# Antibody Fv design against bacterial phosphoribosyl-ATP pyrophosphatase

The starting design was an antibody Fv that sat across a largely helical, glutamate-rich face of bacterial phosphoribosyl-ATP pyrophosphatase. All structures and changes in binding described here were computed, and none was confirmed by measurement.

Target sequence: MNNEQSLAFLSKLEKVIQDRLQNPSEESYTSKIAQKGVNKVAQKVGEEAVETVIEAVNGTEELLKEEAADLIYHLLLLLNYKGLELKDIVKVLEKRHS

Starting design: VH: QVQLVESGGGVVQPGRSLRLSCAASGFTFSKSNMHWVRQTPDRGLEWVAIIRYEGNTTFYADSVKGRFTISRDNYKNTLYLQMNSLRAEDTAVYFCARLVLGPTLGESGEYWGQGTLVTVSS VL: DIQMTQSPSTLSASVGDRVTITCRASQSVRRRLAWYQQKPGKAPKLLIYKADNLSTGVPSRFSGSGSGTEFTLTISGLQPDDFVTYYCLQYRKGYTFGQGTKVEIK

Computed backbone of the complex, before any changes:
């Protein structure tokens, strides 16, 4: 997968998360965690951030990739739970470099 | 629907070889990490091997390292376990499995076959 | 290799009981610990991953906790279908199952 395809997948993932927030399902992890409220979603972001740091410092490349993927997923969930999107964050970063 | 179907089990003498196959359907096999797990009534579940979809990287349990080889054919959607220098303690039901152990975007990512029996006895 | 020890090996209980099963790792696995249920003649079914996350379709009476080297599976309000065998699995360094815990009706 090239860089453009990988970045496009983040947009696809975000749309799936938005759908699961709008159309809850007992089969969906996203729906289950979101139904527990923002404190639980925020807790998951914090947990995955810590695991990412541990694997970066004292783990393996493979474990680091797994934990970073979980972190990205839960961060997107938290942002969308609060009515924000990835593009809003990218705009902040763009302003800092423009 | 997802199916994993093991075959190739049977009765063999110690020191002989067997090759197990697992036919997969109903999911994207070529982008899945695949596992072999074995089970006996007295020792329970024992993980045997993994083959990752990226680069076909493999890892083995210490008990089988050097004797067993996991491989895959993504064109045939088939997982293999080549078992050489078989010992009595290798007697077990062998499962192929797709283990994800993480959040998924859809249905559960865990799939298991029905198992195939390997008996190693003189 | 990381060794995994489950206790108890066998547990007797009644429908409606709350039970706990413990799994101990020989070295830290952080939160990379899963719980499986296995009914006789069936393949294992994932219940819990990453210590406390319920897998898809698993009832809320199942819960997991712990980190590092000690973990518990709790079943609140045992149902008839829960009198089966449970395994823990560490997946931080390779993959290691515990020896299993059989839950039997008293």
């Amino acid at each position: 997968m090239n860089n453009e395809q990988s970045l496009a997948f983040l947009s696809k993932l975000e749309k799936v998360i938005q759908d699961r927030l709008q159309n809850p399902s007992e089969e969906s992890y996203t729906s289950k965690i979101a139904q527990k409220g923002v404190n639980k979603v925020a807790q998951k972001v914090g947990e995955e951030a810590v695991e990412t740091v541990i694997e970066a410092v004292n783990g393996t490349e493979e474990l680091l990739k797994e934990e970073a993927a979980d972190l990205i997923y839960h961060l997107l969930l938290l942002l969308n739970y609060k009515g924000l999107e990835l593009k809003d964050i990218v705009k902040v970063l763009e302003k800092r470099h423009s | 629907q997802v199916q994993l179907v093991e075959s190739g089990g049977g009765v063999v003498q110690p020191g002989r070889s067997l090759r197990l196959s697992c036919a997969a359907s109903g999911f994207t096999f070529s982008k899945s990490n695949m596992h072999w797990v074995r089970q006996t009534p007295d020792r329970g579940l024992e993980w045997v091997a993994i083959i990752r979809y990226e680069g076909n990287t493999t890892f083995y349990a210490d008990s089988v390292k050097g004797r067993f080889t996991i491989s895959r054919d993504n064109y045939k959607n088939t997982l293999y376990l080549q078992m050489n220098s078989l010992r009595a303690e290798d007697t077990a039901v062998y499962f192929c499995a797709r283990l994800v152990l993480g959040p998924t975007l859809g249905e559960s990512g865990e799939y298991w076959g029905q198992g195939t029996l390997v008996t190693v006895s003189s | 290799d990381i060794q995994m020890t489950q206790s108890p090996s066998t547990l007797s209980a009644s429908v409606g009981d709350r039970v706990t099963i413990t799994c101990r790792a020989s070295q830290s696995v952080r939160r990379r610990l899963a719980w499986y249920q296995q009914k006789p003649g069936k393949a294992p079914k994932l219940l819990i991953y990453k210590a406390d996350n319920l897998s898809t379709g698993v009832p809320s009476r199942f819960s997991g906790s712990g980190s590092g080297t000690e973990f518990t599976l709790t079943i609140s309000g045992l149902q008839p279908d829960d009198f089966v065998t449970y395994y823990c699995l560490q997946y931080r360094k390779g993959y290691t199952f515990g020896q299993g815990t059989k839950v039997e009706i008293k």

Numbering runs sequentially along each chain, and binder residues are marked VH or VL.

VL Arg30, Arg32, Lys50 and Arg92 formed salt bridges with acidic target residues, while VL Asp52 and Asn53 met target Lys44. VH Arg52 paired with target Glu62, and VH Leu105 in CDR-H3 rested against target Leu13, Val16 and Tyr73. Each trial was made from, and compared with, the best design so far, called the parent sequence.

## Trial 1: VH N33D/T104P, VL T56L

VH N33D/T104P with VL T56L was predicted to strengthen binding. VH Pro104 packed against target Tyr29, where threonine had made no stable contact. VL Leu56 kept the contact with target Glu27 and added neighbouring Ser28. VH position 33 had no steady partner before or after. The added packing may explain the gain, though no edit was tested alone. All three were carried forward.

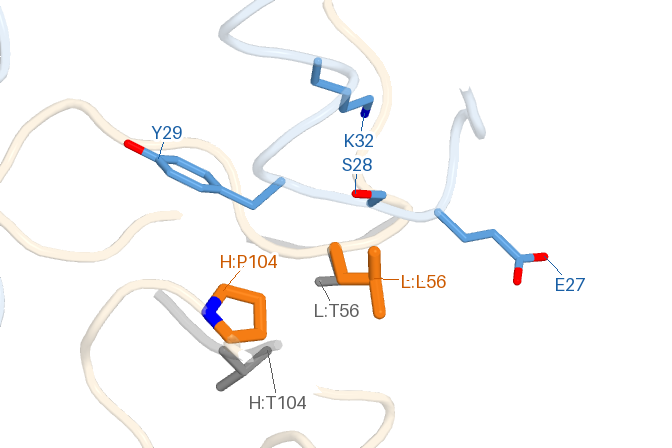
VL T56L and VH T104P beside target Glu27, Ser28, Tyr29 and Lys32, with old side chains gray, new ones orange and target residues blue. Only one of the repeated predictions is pictured each time, with dashes for its possible hydrogen bonds; the description keeps to bonds found in a majority of the models.

## Trial 2: VH K31R/L105I

VH K31R/L105I left predicted binding about the same. VH Lys31 had only grazed target Met1, and arginine found no lasting partner. VH Ile105, branched closer to the backbone than leucine, kept target Leu13 but lost Tyr73 at no evident cost. The parent sequence was retained.

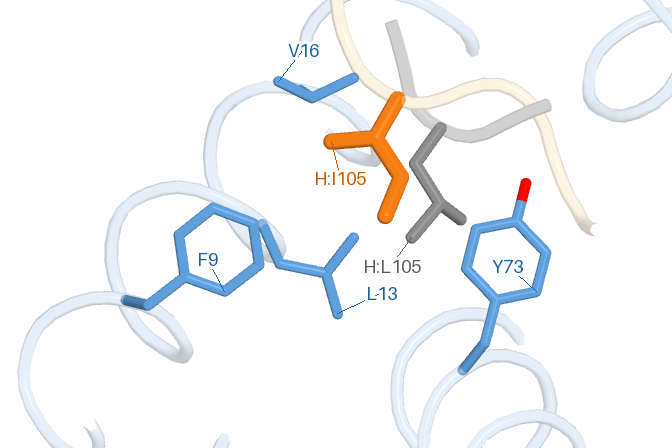
VH L105I with target Phe9, Leu13, Val16 and Tyr73.

## Trial 3: VL R30I/R32Q/L56I

VL R30I/R32Q/L56I was predicted to weaken binding greatly and was discarded. In the parent sequence, VL Arg30 and Arg32 of CDR-L1 formed salt bridges with target Glu51 and Glu67, respectively. The variant could not be placed reliably, so its contacts were unknown, but removing positive charge opposite acidic helices was a likely cause.

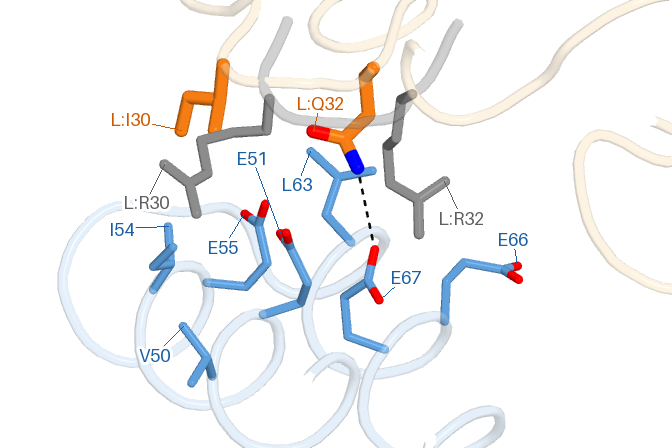
VL R30I/R32Q with target residues including Glu51, Ile54, Leu63 and Glu67.

## Trial 4: VH P103I/E110D

For VH P103I/E110D, the prediction was stronger binding. VH Pro103 had lain against target Tyr29 and Tyr73, and isoleucine kept both while reaching Asp70 and His74. VH position 110 made no stable contact in either form. A larger hydrophobic side chain plausibly filled this aromatic patch better, although its effect was not isolated. Both edits entered the parent sequence.

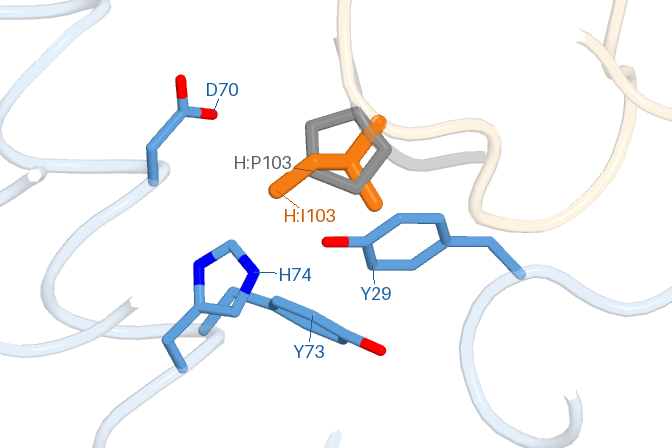
VH P103I among target Tyr29, Asp70, Tyr73 and His74.

## Trial 5: VL R30K/D52E

VL R30K/D52E was predicted to weaken binding sharply. VL Lys30 stayed against target Ile54, but its salt bridge went to Glu55 instead of Glu51. VL Glu52 lost the aspartate's bridge to target Lys44, and VL Asn53 lost its hydrogen bond to that lysine. Since both edits preserved charge, side-chain length and shape apparently mattered too. Neither was kept.

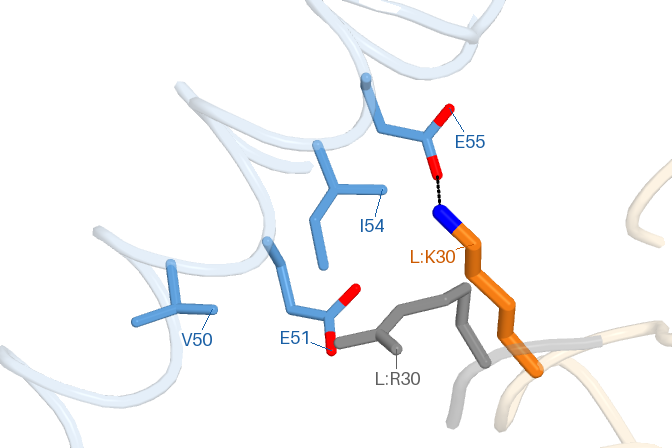
VL R30K near target Val50, Glu51, Ile54 and Glu55.

## Trial 6: VH R52G/P104I, VL L56I

Combining VH R52G/P104I with VL L56I weakened predicted binding, and the parent sequence stood. VH Gly52 had no side chain to pair with target Glu62, and VH Ile104 lost proline's contact with target Tyr29. VL Ile56 still met target Glu27, which made the VH edits the likelier causes. VL Arg30 also stopped packing against target Glu51.

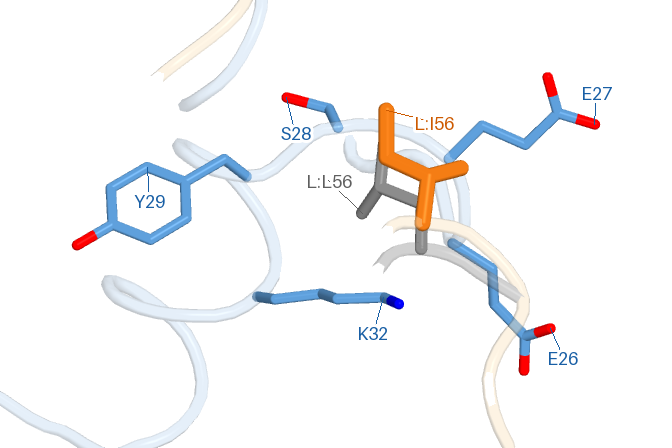
VL L56I alongside target Glu26 to Tyr29 and Lys32.

## Trial 7: VH L105I, VL S55A

VH L105I with VL S55A made little difference to predicted binding and was not adopted. VH Ile105 again held target Leu13 and released Tyr73. VL Ala55 brushed target Lys32, where serine had no steady contact, and VH Arg52 lost its packing against target Glu62. As in trial 2, isoleucine seemed tolerated at VH position 105.

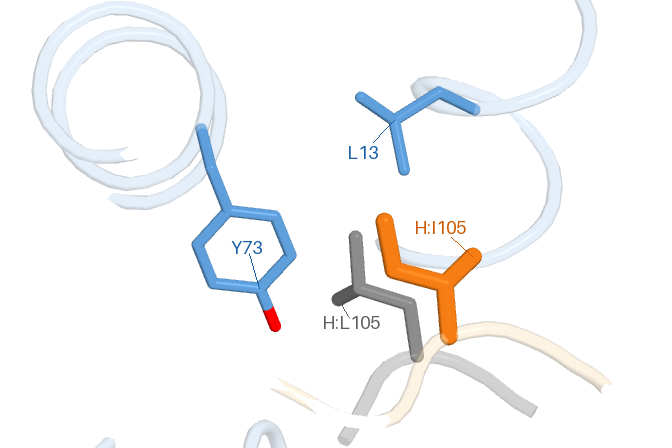
VH L105I next to target Leu13 and Tyr73.

## Trial 8: VL R31F/L56Q

With VL R31F/L56Q, predicted binding was essentially unchanged, so the parent sequence remained. VL Phe31 kept arginine's packing against target Glu51 and removed a positive charge near target Lys44. VL Gln56 only skimmed target Glu27, VL Arg30 lost its packing against target Glu51, and VL Asn53 lost its hydrogen bond. Reduced repulsion may have offset these losses.

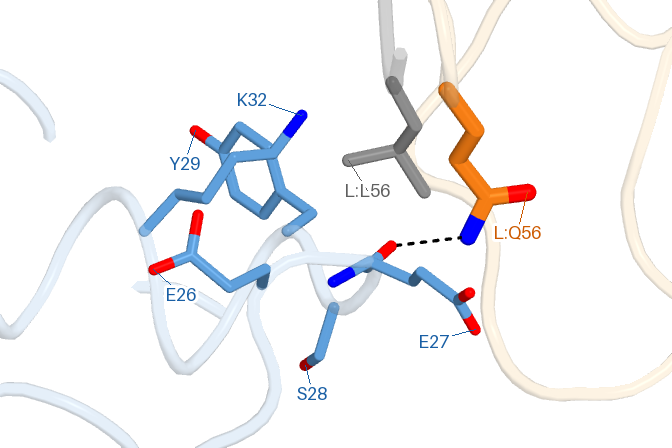
VL L56Q with target Glu26 to Tyr29 and Lys32.

## Trial 9: VH R52Y, VL R30W/R32A

VH R52Y with VL R30W/R32A was predicted to weaken binding severely and was dropped. The replaced arginines had paired with target Glu62, Glu51 and Glu67. No dependable bound arrangement emerged, so new contacts could not be described. Presumably aromatic bulk and a small alanine could not make up for the missing charge.

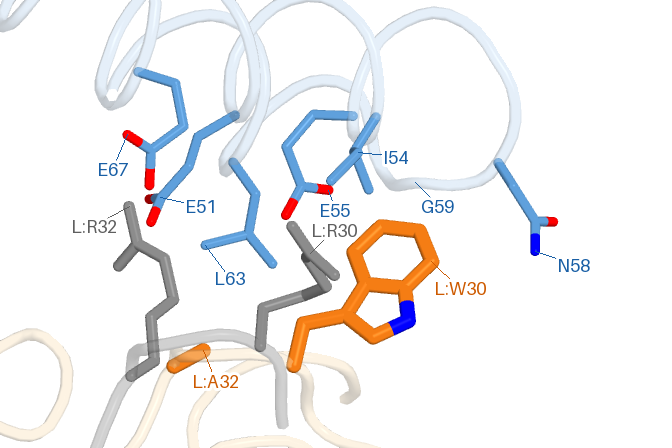
VL R30W/R32A with target residues including Glu51, Ile54, Leu63 and Glu67.

## Trial 10: VH R52N/P104D, VL R92K

Predicted binding weakened with VH R52N/P104D and VL R92K. VH Asn52 lost the salt bridge to target Glu62, and VH Asp104 traded packing against target Tyr29 for a glancing contact with Arg20. VL Lys92 kept the bridge to target Glu55 but lost Leu63, while VL Arg32 came off target Glu66. Any of these losses could have contributed, and no edit was kept.

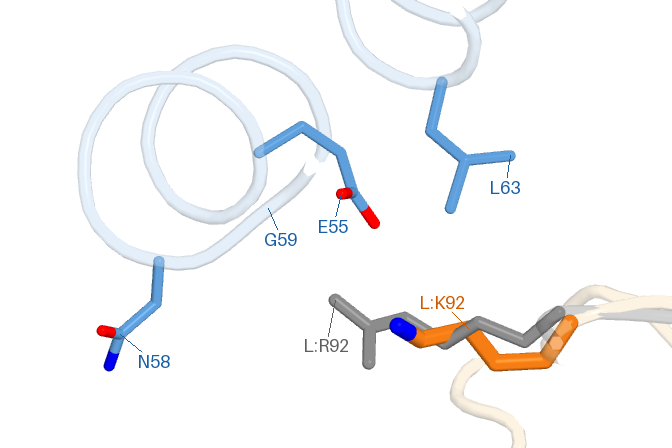
VL R92K beside target Glu55, Asn58, Gly59 and Leu63.

## Trial 11: VH I103L, VL R92H

VH I103L with VL R92H was predicted to weaken binding greatly and was set aside. VH Leu103 touched the same target residues as isoleucine. VL His92, shorter than arginine and usually neutral, lost the bridge to target Glu55 and scarcely reached Leu63. VL Arg30 and Arg32 also lost packing against target Glu51 and Glu66. The contacts suggested the VL edit as the main cause.

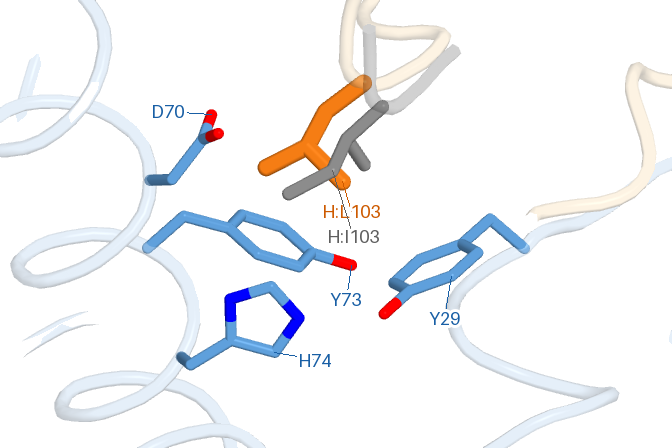
VH I103L with target Tyr29, Asp70, Tyr73 and His74.

## Trial 12: VH R52A, VL L56F/R92I

VH R52A with VL L56F/R92I gave much weaker predicted binding and was rejected. VH Ala52 and VL Ile92 lost the bridges to target Glu62 and Glu55, while VL Phe56 stayed on target Glu27. VL Arg30 picked up target Glu55 but lost packing against Glu51. A new backbone hydrogen bond from VH Pro104 to target Arg20, and packing of VL Asn53 against target Tyr29, evidently did not compensate.

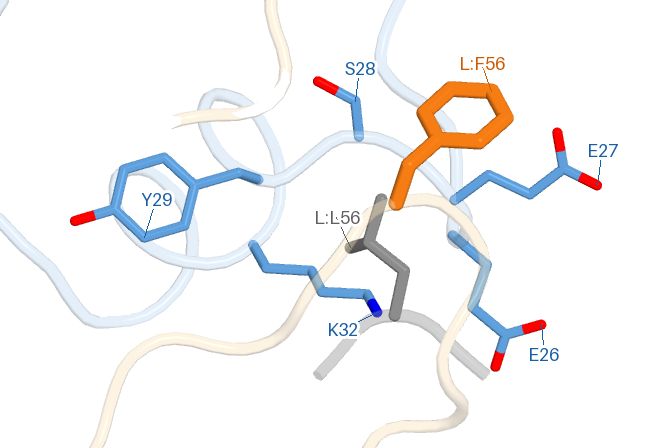
VL L56F near target Glu26 to Tyr29 and Lys32.

## Trial 13: VH R52K/V100F

VH R52K/V100F was predicted to strengthen binding, and both edits joined the parent sequence. VH Lys52 preserved the salt bridge to target Glu62 without arginine's packing. VH position 100 made no stable target contact as valine or phenylalanine, and VL Arg32 lost its packing against target Glu66. The contacts did not explain the gain.

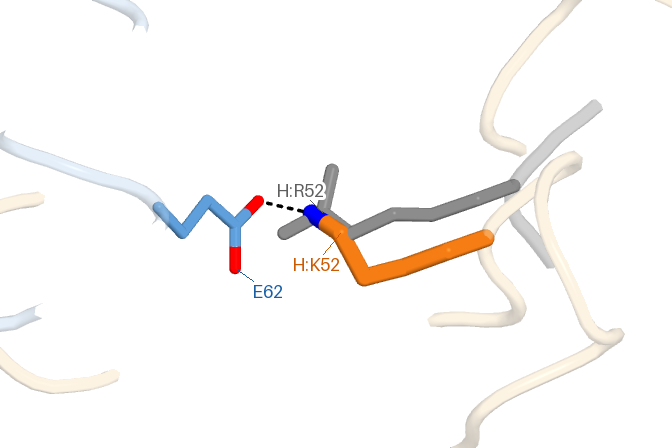
VH R52K opposite target Glu62.

## Trial 14: VL R30N/R32D/R92Q

VL R30N/R32D/R92Q was predicted to weaken binding sharply and was not kept. VL Asn30 exchanged the bridge to target Glu51 for a hydrogen bond to the backbone of target Asn58, and VL Gln92 made only faint contacts. VL Asp32 put negative charge near target Glu55 and Glu67, probably turning attraction into repulsion. VL Arg31 shifted its bridge from target Glu47 to Glu51, and VL Lys50 lost target Glu48.

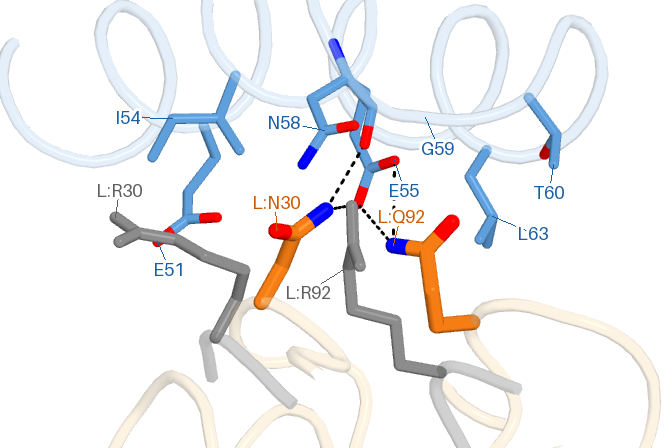
VL R30N/R92Q with target residues including Glu51, Ile54, Glu55, Asn58 and Leu63.

## Trial 15: VL D52F/L56D

VL D52F/L56D weakened predicted binding, leaving the parent sequence in place. VL Phe52 could not form the bridge to target Lys44, and the VL Asn53 hydrogen bond also disappeared, as did VL Arg30 packing against target Glu51. VL Asp56 swapped packing against target Glu27 and Ser28 for a bridge to Lys32, apparently too little to cover the losses.

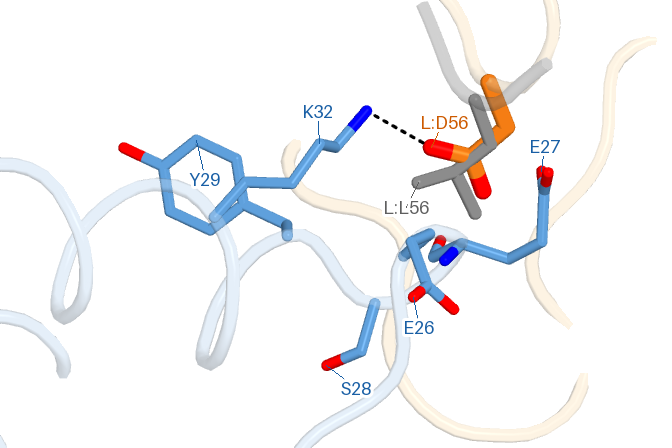
VL L56D beside target Glu26 to Tyr29 and Lys32.

## Trial 16: VH K52N/I103V

VH K52N/I103V was predicted to weaken binding and was not adopted. Neutral VH Asn52 lost the bridge to target Glu62. VH Val103, one carbon smaller than isoleucine, kept target Tyr29 and Tyr73 but no longer reached Asp70 or His74. Either loss could have accounted for the result.

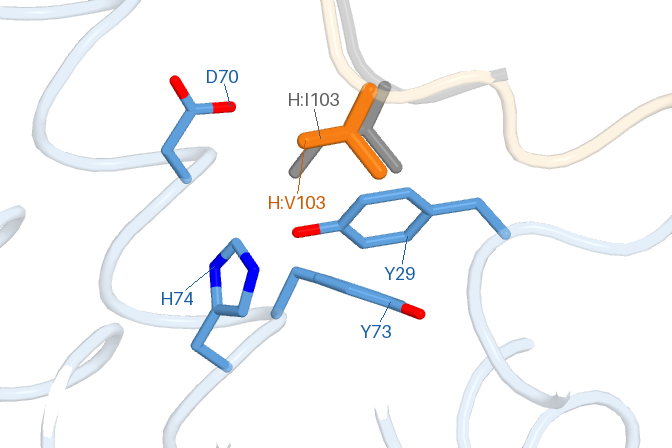
VH I103V among target Tyr29, Asp70, Tyr73 and His74.

## The final design

The best design came from trial 13 and was predicted to bind far more strongly than the start. It carried VH N33D/R52K/V100F/P103I/T104P/E110D and VL T56L.

Final sequence: VH: QVQLVESGGGVVQPGRSLRLSCAASGFTFSKSDMHWVRQTPDRGLEWVAIIKYEGNTTFYADSVKGRFTISRDNYKNTLYLQMNSLRAEDTAVYFCARLFLGIPLGESGDYWGQGTLVTVSS VL: DIQMTQSPSTLSASVGDRVTITCRASQSVRRRLAWYQQKPGKAPKLLIYKADNLSLGVPSRFSGSGSGTEFTLTISGLQPDDFVTYYCLQYRKGYTFGQGTKVEIK

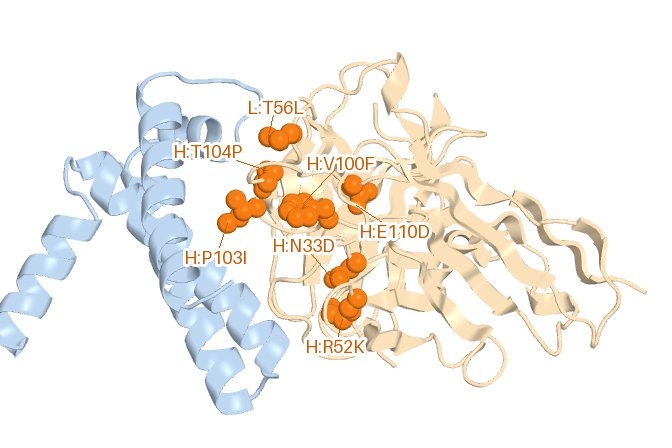
The whole final complex, with the target pale blue, the binder pale orange and side chains that differ from the start as orange spheres.

## What the target wants from a binder

The predictions favored positive side chains facing the acidic helices: VL Arg30 at target Glu51, VL Arg32 at target Glu67, VL Arg92 at target Glu55, and lysine or arginine at VH position 52 for target Glu62. VL Lys50 bridged target Glu48, Glu67 and Asp70 but was never varied. Opposite the target's basic Lys44, the short acidic VL Asp52 was preferred.

They also favored nonpolar packing from CDR-H3, with VH Ile103 spanning target Tyr29, Asp70, Tyr73 and His74, VH Pro104 against target Tyr29, and leucine or isoleucine at VH position 105 against target Leu13. VL Leu56 suited the target loop at Glu27, although VL positions 31 and 56 appeared more forgiving.

Because edits always came in groups, these preferences were inferred. The predictions argued against neutralizing or reversing the charges at VL positions 30, 32 and 92 or VH position 52, and against shrinking VH Ile103. They also warned against assuming that charge alone would suffice, since even VL R30K/D52E carried a large predicted cost.